Edits to a nanobody against a bacterial tRNA-specific adenosine deaminase

Target, bacterial tRNA-specific adenosine deaminase: MKREGYINWDQYFMGVAILSAMRSKDPVTQVGACIVNKRNRIVGIGYNGFPYGVEDDNYNWGKNDQWLDSKYPYVVHAEPNAILNATVPLDDSTLYVTLFPCNECAKLIIQSGIKEVVFMEDKYHERDSFVASRRMFDSSGVTYRQLDKVEVTLT

Starting nanobody (both chains numbered sequentially): QVQLQESGGGLVQAGGSLRLSCAASRSGFEIDTVNWYRQPPGMQRELVATIMSGYLIVYADSVKGRFTISRDRARNTVYLQMNSLKPEDTGVYYCNALSEDEEGGEILEYWGQGTQVTVSS

Predicted starting complex, target first:
Amino acid sequence: MKREGYINWDQYFMGVAILSAMRSKDPVTQVGACIVNKRNRIVGIGYNGFPYGVEDDNYNWGKNDQWLDSKYPYVVHAEPNAILNATVPLDDSTLYVTLFPCNECAKLIIQSGIKEVVFMEDKYHERDSFVASRRMFDSSGVTYRQLDKVEVTLT
Amino acid sequence: QVQLQESGGGLVQAGGSLRLSCAASRSGFEIDTVNWYRQPPGMQRELVATIMSGYLIVYADSVKGRFTISRDRARNTVYLQMNSLKPEDTGVYYCNALSEDEEGGEILEYWGQGTQVTVSS
């Protein structure tokens, strides 16, 4: 008899996104992303971090009064990183992401050909940039759905 | 102005349990990350447990398997359940909360006043 209690695909791929978020050096908000094709193959993974070759030791990840000395102008979101890490076309793929995408990420998601977004957290739901994301997804035919919380623990 | 209130500290026998609470004073305050620190007598403050983004949990090695951090979103409260307490767990426990306004480019950091935990042998 096959084992009962195995996790479903949504739990599995969101778990991969969560594991990717664990690589983030951000002390406040860690985001992970996992892009999956129609055959349930992972084709891109990313987390929020500085661009390749931009040394994050030179900048403040924490509280800082000076924008140029902070992480904010430099950090790349998990979604762009996952999209750019993919080496294959992303047409009709699904993006699993731990936090609902902002408007800038939504633009890239749409342009990449991703057709579905599965997210876990939606803490900025009422902010204008996130309303804009939903408007763009609705207009472009990108679907989005919230997944119940998934937890991953490493010891 | 957001304030953090710790509670649940006290005196307990070795092997006992305590549950610490960290509550934010403002309804609707978005808590992104909550850290529990402790400061043992005569020692430096050390990280005990973290709950990040509501689902990423990390424990210090010294408390793994004995302490559990959790969040009650409805009460805007983070808990630290401390079981199998040892005299070495004695110290002042501090709640630290981080919130982020990415569009405004700001990180907001809040500290509680601390709650004493004393574990007698």
């Amino acid at each position: 008899m096959k084992r009962e209690g195995y996790i479903n695909w949504d739990q599995y791929f969101m778990g991969v996104a969560i594991l990717s978020a664990m690589r983030s050096k951000d002390p406040v908000t860690q985001v992970g992303a996992c892009i999956v094709n129609k055959r349930n193959r992972i084709v891109g993974i990313g987390y929020n971090g500085f661009p390749y070759g931009v040394e994050d030791d030179n900048y403040n990840w924490g509280k800082n009064d000076q924008w140029l000395d902070s992480k904010y102008p430099y950090v790349v979101h998990a979604e762009p990183n996952a999209i750019l890490n993919a080496t294959v076309p992303l047409d009709d793929s699904t993006l699993y992401v731990t936090l609902f995408p902002c408007n800038e990420c939504a633009k890239l998601i749409i342009q990449s050909g991703i057709k579905e977004v599965v997210f876990m957290e939606d803490k900025y739901h009422e902010r204008d940039s996130f309303v804009a994301s939903r408007r763009m997804f609705d207009s472009s035919g990108v679907t989005y759905r919230q997944l119940d919380k998934v937890e991953v623990t490493l010891t | 102005q957001v304030q953090l209130q710790e509670s649940g500290g006290g005196l307990v026998q070795a092997g006992g349990s305590l549950r610490l609470s960290c509550a934010a004073s403002r309804s609707g305050f978005e808590i992104d990350t909550v850290n529990w620190y402790r400061q043992p007598p005569g020692m430096q403050r050390e990280l005990v447990a973290t709950i990040m983004s509501g689902y990423l949990i990390v424990y210090a090695d010294s408390v793994k398997g004995r302490f559990t951090i959790s969040r009650d979103r409805a009460r805007n409260t983070v808990y630290l359940q401390m079981n199998s307490l040892k005299p070495e767990d004695t110290g002042v426990y501090y709640c630290n909360a981080l919130s982020e306004d990415e569009e405004g480019g700001e990180i907001l950091e809040y500290w509680g006043q601390g709650t004493q935990v004393t574990v007698s042998s």

All structures and binding effects described here were predicted by computation, and none was measured experimentally.

Round 1 applied D32S+E103L to the starting design, the first baseline, and was predicted to weaken binding. In CDR1, Asp32 had rested against target Val28 and formed a salt bridge with target Lys123, while Glu103 in CDR3 had hydrogen-bonded to target Ser129. Serine lacks the charge for that bridge and leucine's side chain cannot hydrogen-bond. The variant could not be placed reliably, so its contacts were unknown.

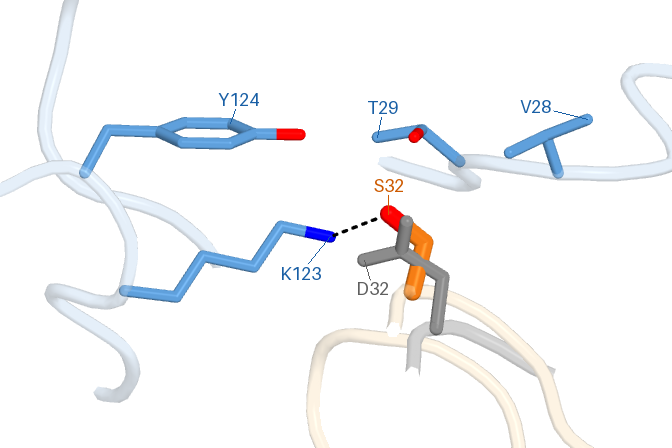
D32S near target Val28, Thr29 and Lys123, with the old side chain in gray, the new one in orange and target residues in blue. Each close-up shows one of several predicted models, with close polar atoms joined by dashes; only those that persist from model to model count as bonds in the text.

In round 2, L98F+G105Y, both in CDR3, came out behind in the prediction. Leu98 had lain against target Val28, and Gly105 had only grazed target Tyr72. Aromatic rings may have crowded these sites, but the modelled complex was too uncertain to show it.

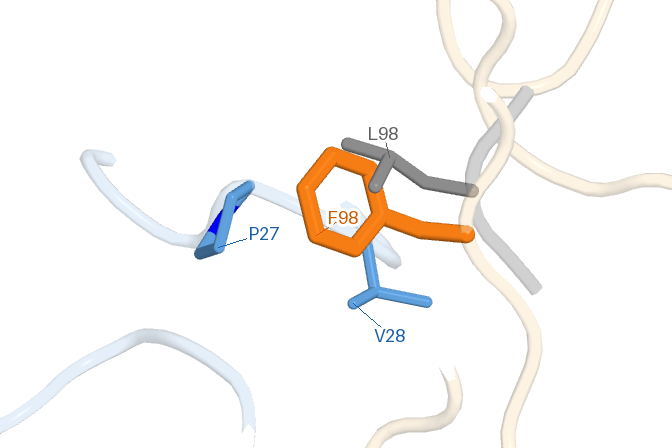
L98F beside target Pro27 and Val28.

With T33I+L98A in round 3, predicted affinity fell. Isoleucine lacks the hydroxyl of Thr33, the CDR1 residue that had hydrogen-bonded to the backbone of target Val28, and alanine offers that valine less nonpolar surface than Leu98 did. Either loss could have mattered, though no dependable binding geometry emerged.

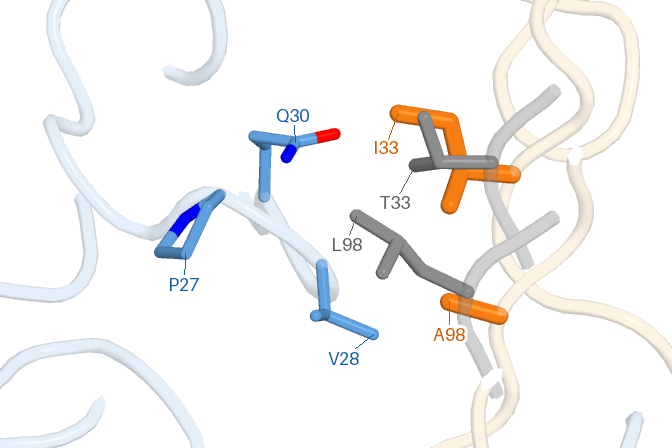
T33I+L98A near target Pro27, Val28 and Gln30.

Round 4 combined T33N+M52I and was expected to reduce affinity sharply. Asparagine is polar but may not reproduce the geometry of Thr33's bond to the target backbone. In CDR2, a branched isoleucine replaced the flexible Met52 that had leaned on target Gln30. The binder's position was again unresolved.

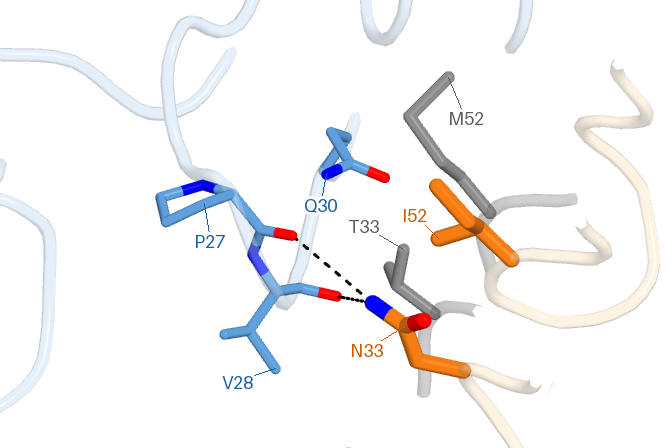
T33N+M52I near target Pro27, Val28 and Gln30.

Y55R+L98I, in round 5, was predicted to be very harmful. Tyr55 in CDR2 had contacted target Ile18, Thr98, Met120 and Glu121, with hydrogen bonds to Thr98 and the Gln30 backbone. A flexible, charged arginine was plausibly a poor substitute for that ring, and isoleucine changed the shape offered to target Val28. No trustworthy complex was available to check either idea.

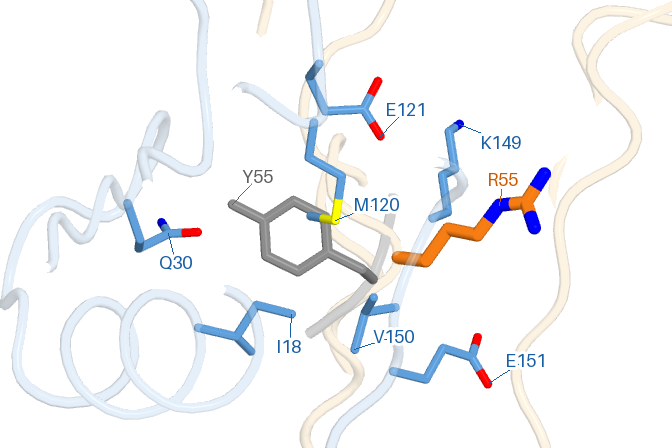
Y55R among target Ile18, Gln30, Met120, Glu121 and Lys149.

Round 6 introduced S53R+G54I in CDR2 and was predicted to strengthen binding. Ser53 had hydrogen-bonded to target Gln30, whereas Arg53 lay along target Glu121 and Lys123, forming a salt bridge with the glutamate despite the lysine's like charge. Gly54 had scarcely reached target Lys149, while Ile54 settled against target Thr98. Binder Tyr55 gave up target Ile18 and its hydrogen bonds to rest against target Lys149 and Glu151, and binder Glu100 gained a backbone hydrogen bond to target Lys123. The new charge pair and nonpolar surface probably outweighed the losses, although neither edit was tested alone. This design became the baseline.

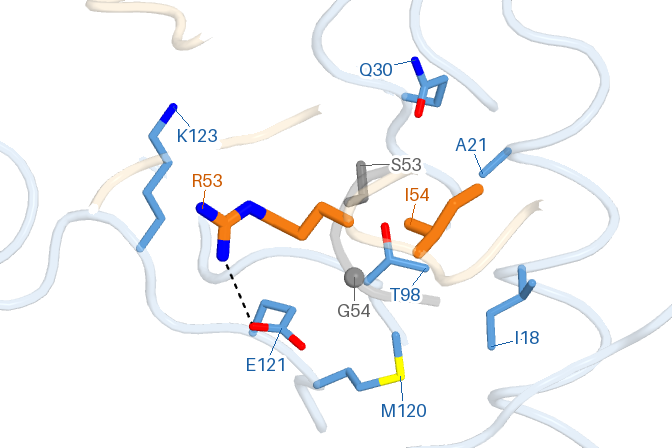
S53R+G54I with target Gln30, Thr98, Glu121 and Lys123.

Predicted affinity dropped with Y55E+G105S in round 7. Glu55 formed a salt bridge with target Lys149 but lost the tyrosine's contact with target Glu151, which a like charge would tend to repel. Ser105 merely brushed target Trp67 and Tyr72. Binder Glu100 also lost hydrogen bonds to target Thr29, Lys123 and Tyr124, so the added bridge came with costs elsewhere.

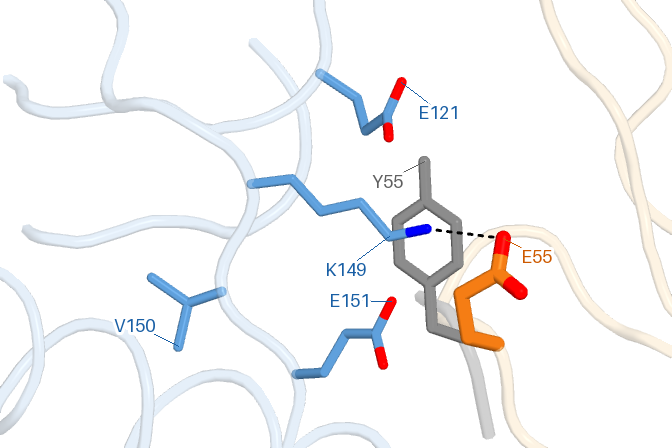
Y55E near target Glu121, Lys149 and Glu151.

Round 8 tested S99E+E106N in CDR3, which was predicted to be harmful. Like the serine before it, Glu99 stayed at the fringe, approaching target Lys123 and Arg127 without a salt bridge. Asn106 made a backbone hydrogen bond to target Tyr72, which Glu106 had only skimmed. However, binder Glu100 traded its packing against Tyr72 for target Val28 and lost its backbone bonds to target Lys123 and Tyr124, a possible source of the decline.

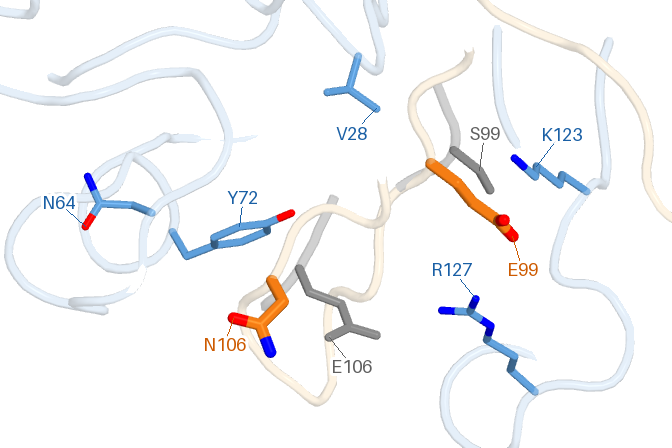
S99E+E106N near target Val28, Tyr72, Lys123 and Arg127.

In round 9, I54F+G105L fell far behind in the prediction. Phe54 reached beyond target Thr98 to Ile18, Ala21, Gln30 and Met120, while Leu105 remained peripheral. Yet binder Arg53 lost its packing against target Glu121 and Lys123, and binder framework residue Arg73 lost a salt bridge to Glu121. The larger ring may have filled its site at the expense of these neighboring interactions.

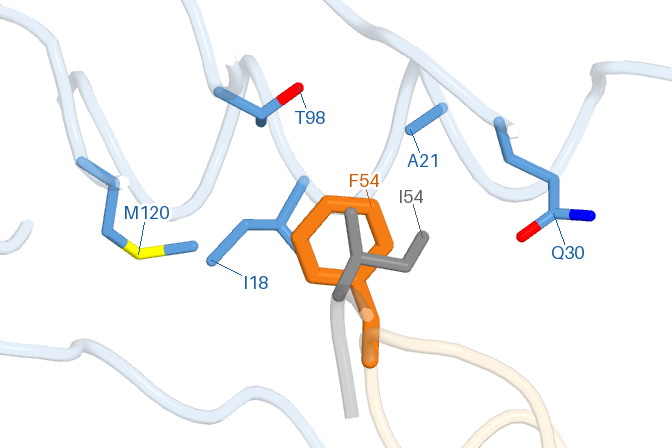
I54F among target Ile18, Ala21, Gln30, Thr98 and Met120.

L98V+E103N was predicted to weaken binding greatly in round 10. Val98 kept the contact with target Val28. Glu103, however, had held a salt bridge with target Arg127 and a hydrogen bond with target Ser129, and the shorter, neutral Asn103 kept neither. That was the clearest loss, though the smaller valine may also have contributed.

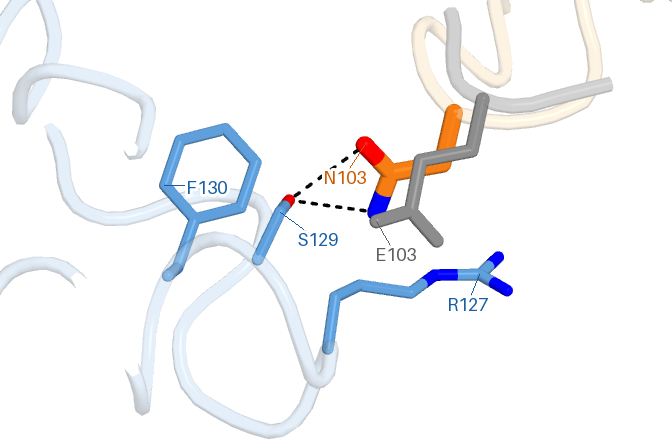
E103N near target Arg127, Ser129 and Phe130.

Round 11, D32S+S99A, was expected to reduce affinity. Ser32 stayed against target Val28 and hydrogen-bonded to target Thr29 and Lys123, but the salt bridge to that lysine was gone. Ala99 was as marginal as Ser99. Binder Glu103 also lost its bridge to target Arg127, and binder Glu102 its backbone bond to target Tyr124. Neutral hydrogen bonds apparently did not make up for the missing charge pairs.

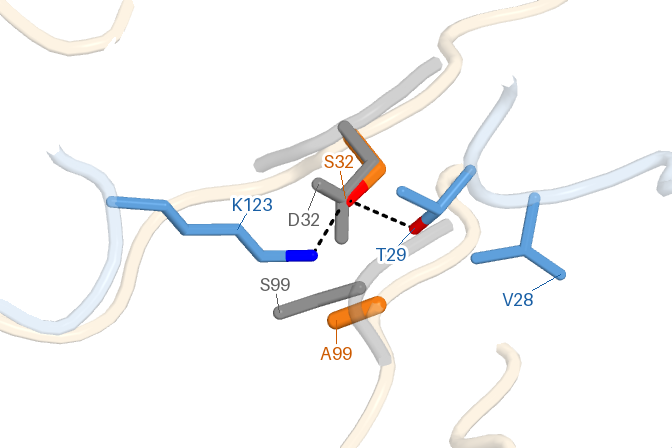
D32S+S99A near target Val28, Thr29 and Lys123.

For Y55F+L98Y in round 12, predicted affinity declined. Phe55 lay against target Lys149 and Glu151 as the tyrosine had, and Tyr98 took over the leucine's contact with target Val28. These unchanged contacts did not explain the result.

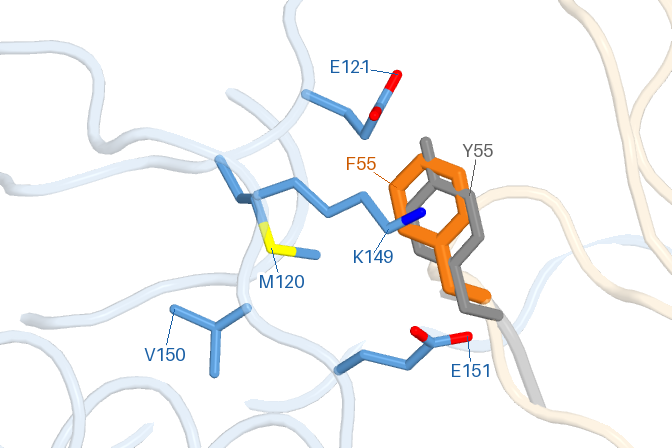
Y55F near target Glu121, Lys149 and Glu151.

Round 13 paired Y55N+I107L and came out behind in the prediction. In CDR3, Leu107 kept the isoleucine's contacts with target Val28 and Gly62, added Lys63 and Tyr72, and made a backbone hydrogen bond to Tyr72. The small Asn55, though, left target Lys149 and hardly reached Glu151. Binder Ile54 and Leu56 also parted from target Thr98 and Met22, respectively, suggesting that a looser CDR2 outweighed the gains.

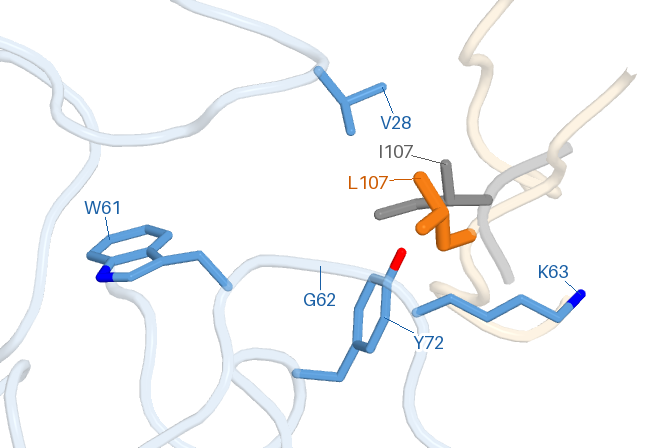
I107L among target Val28, Gly62, Lys63 and Tyr72.

In round 14, L56I+S99T was predicted to be harmless, with essentially no change from the baseline. Leu56 in CDR2 had contacted target Met22, and Ile56 added Ala21 in the same helix. Thr99 stayed at the edge, near target Val28 and Lys123. Both conservative edits seemed tolerated, but neither was carried forward.

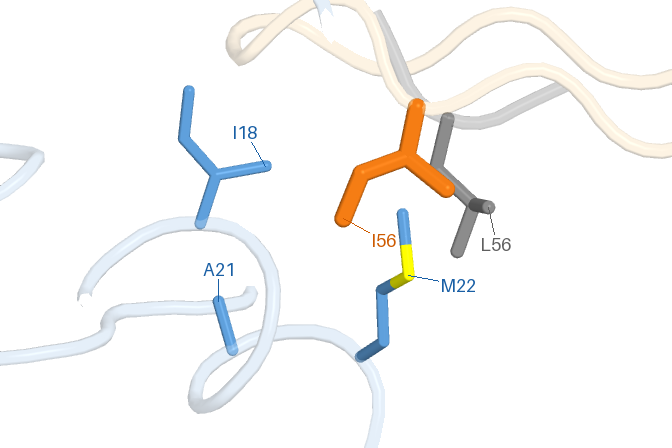
L56I beside target Ile18, Ala21 and Met22.

Round 15 tried M52N+L56I, which was expected to enhance affinity. Where Met52 had simply leaned on target Gln30, Asn52 hydrogen-bonded to it, a natural pairing of amides. Ile56 extended from target Met22 to Ala21 and Ile18, matching a nonpolar side chain to a nonpolar helical face. Since L56I had given no gain alongside S99T, the asparagine or the combination may have been responsible. Both edits were kept.

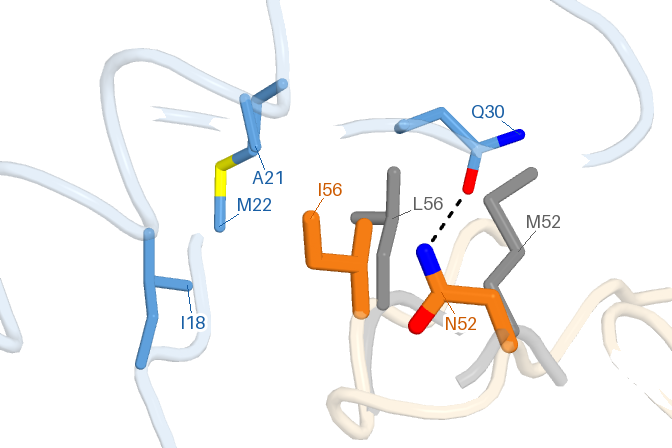
M52N+L56I with target Ile18, Ala21, Met22 and Gln30.

This last design, carrying M52N+S53R+G54I+L56I, was the best overall. It had a confidently modelled interface and came out far ahead of the starting design in predicted binding.

Final nanobody: QVQLQESGGGLVQAGGSLRLSCAASRSGFEIDTVNWYRQPPGMQRELVATINRIYIIVYADSVKGRFTISRDRARNTVYLQMNSLKPEDTGVYYCNALSEDEEGGEILEYWGQGTQVTVSS

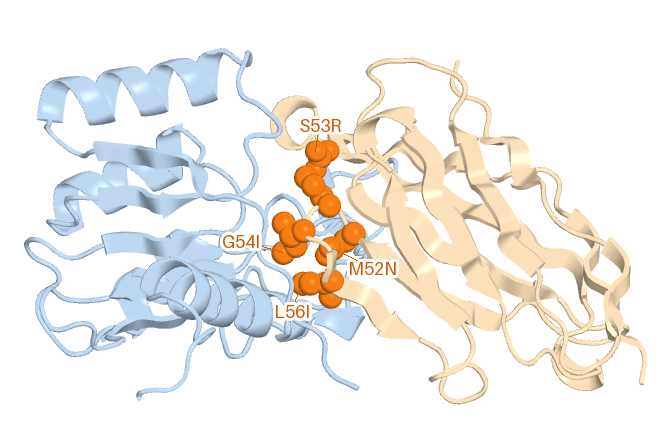
The final complex, with the target in pale blue, the binder in pale orange and side chains that differ from the start as orange spheres.

Overall, the predictions favored a CDR2 that matched each part of the target surface: a hydrogen-bonding amide at position 52 for target Gln30, arginine at 53 joining framework Arg73 at target Glu121, and tyrosine at 55 against target Lys149 and Glu151. Medium-sized aliphatic side chains suited position 54, facing target Thr98 and Met120, and position 56, facing target Ile18, Ala21 and Met22.

Elsewhere, they favored retaining the binder's acidic residues: Asp32 for target Lys123, Glu100 for target Lys71, Thr29 and Tyr72, Asp101 for target Arg127, Glu102 for target His77, and Glu103 for target Arg127 and Ser129. Target Val28 was best served by keeping binder Leu98 and Ile107 against it and Thr33 bonded to its backbone. The changes to avoid were neutralizing Asp32 or Glu103, placing an aromatic ring at 54, and replacing Thr33, Tyr55, Leu98 or Gly105, although each was tested only alongside another edit. Extra local contacts were not enough to raise predicted affinity when established salt bridges, hydrogen bonds or packing were lost with them.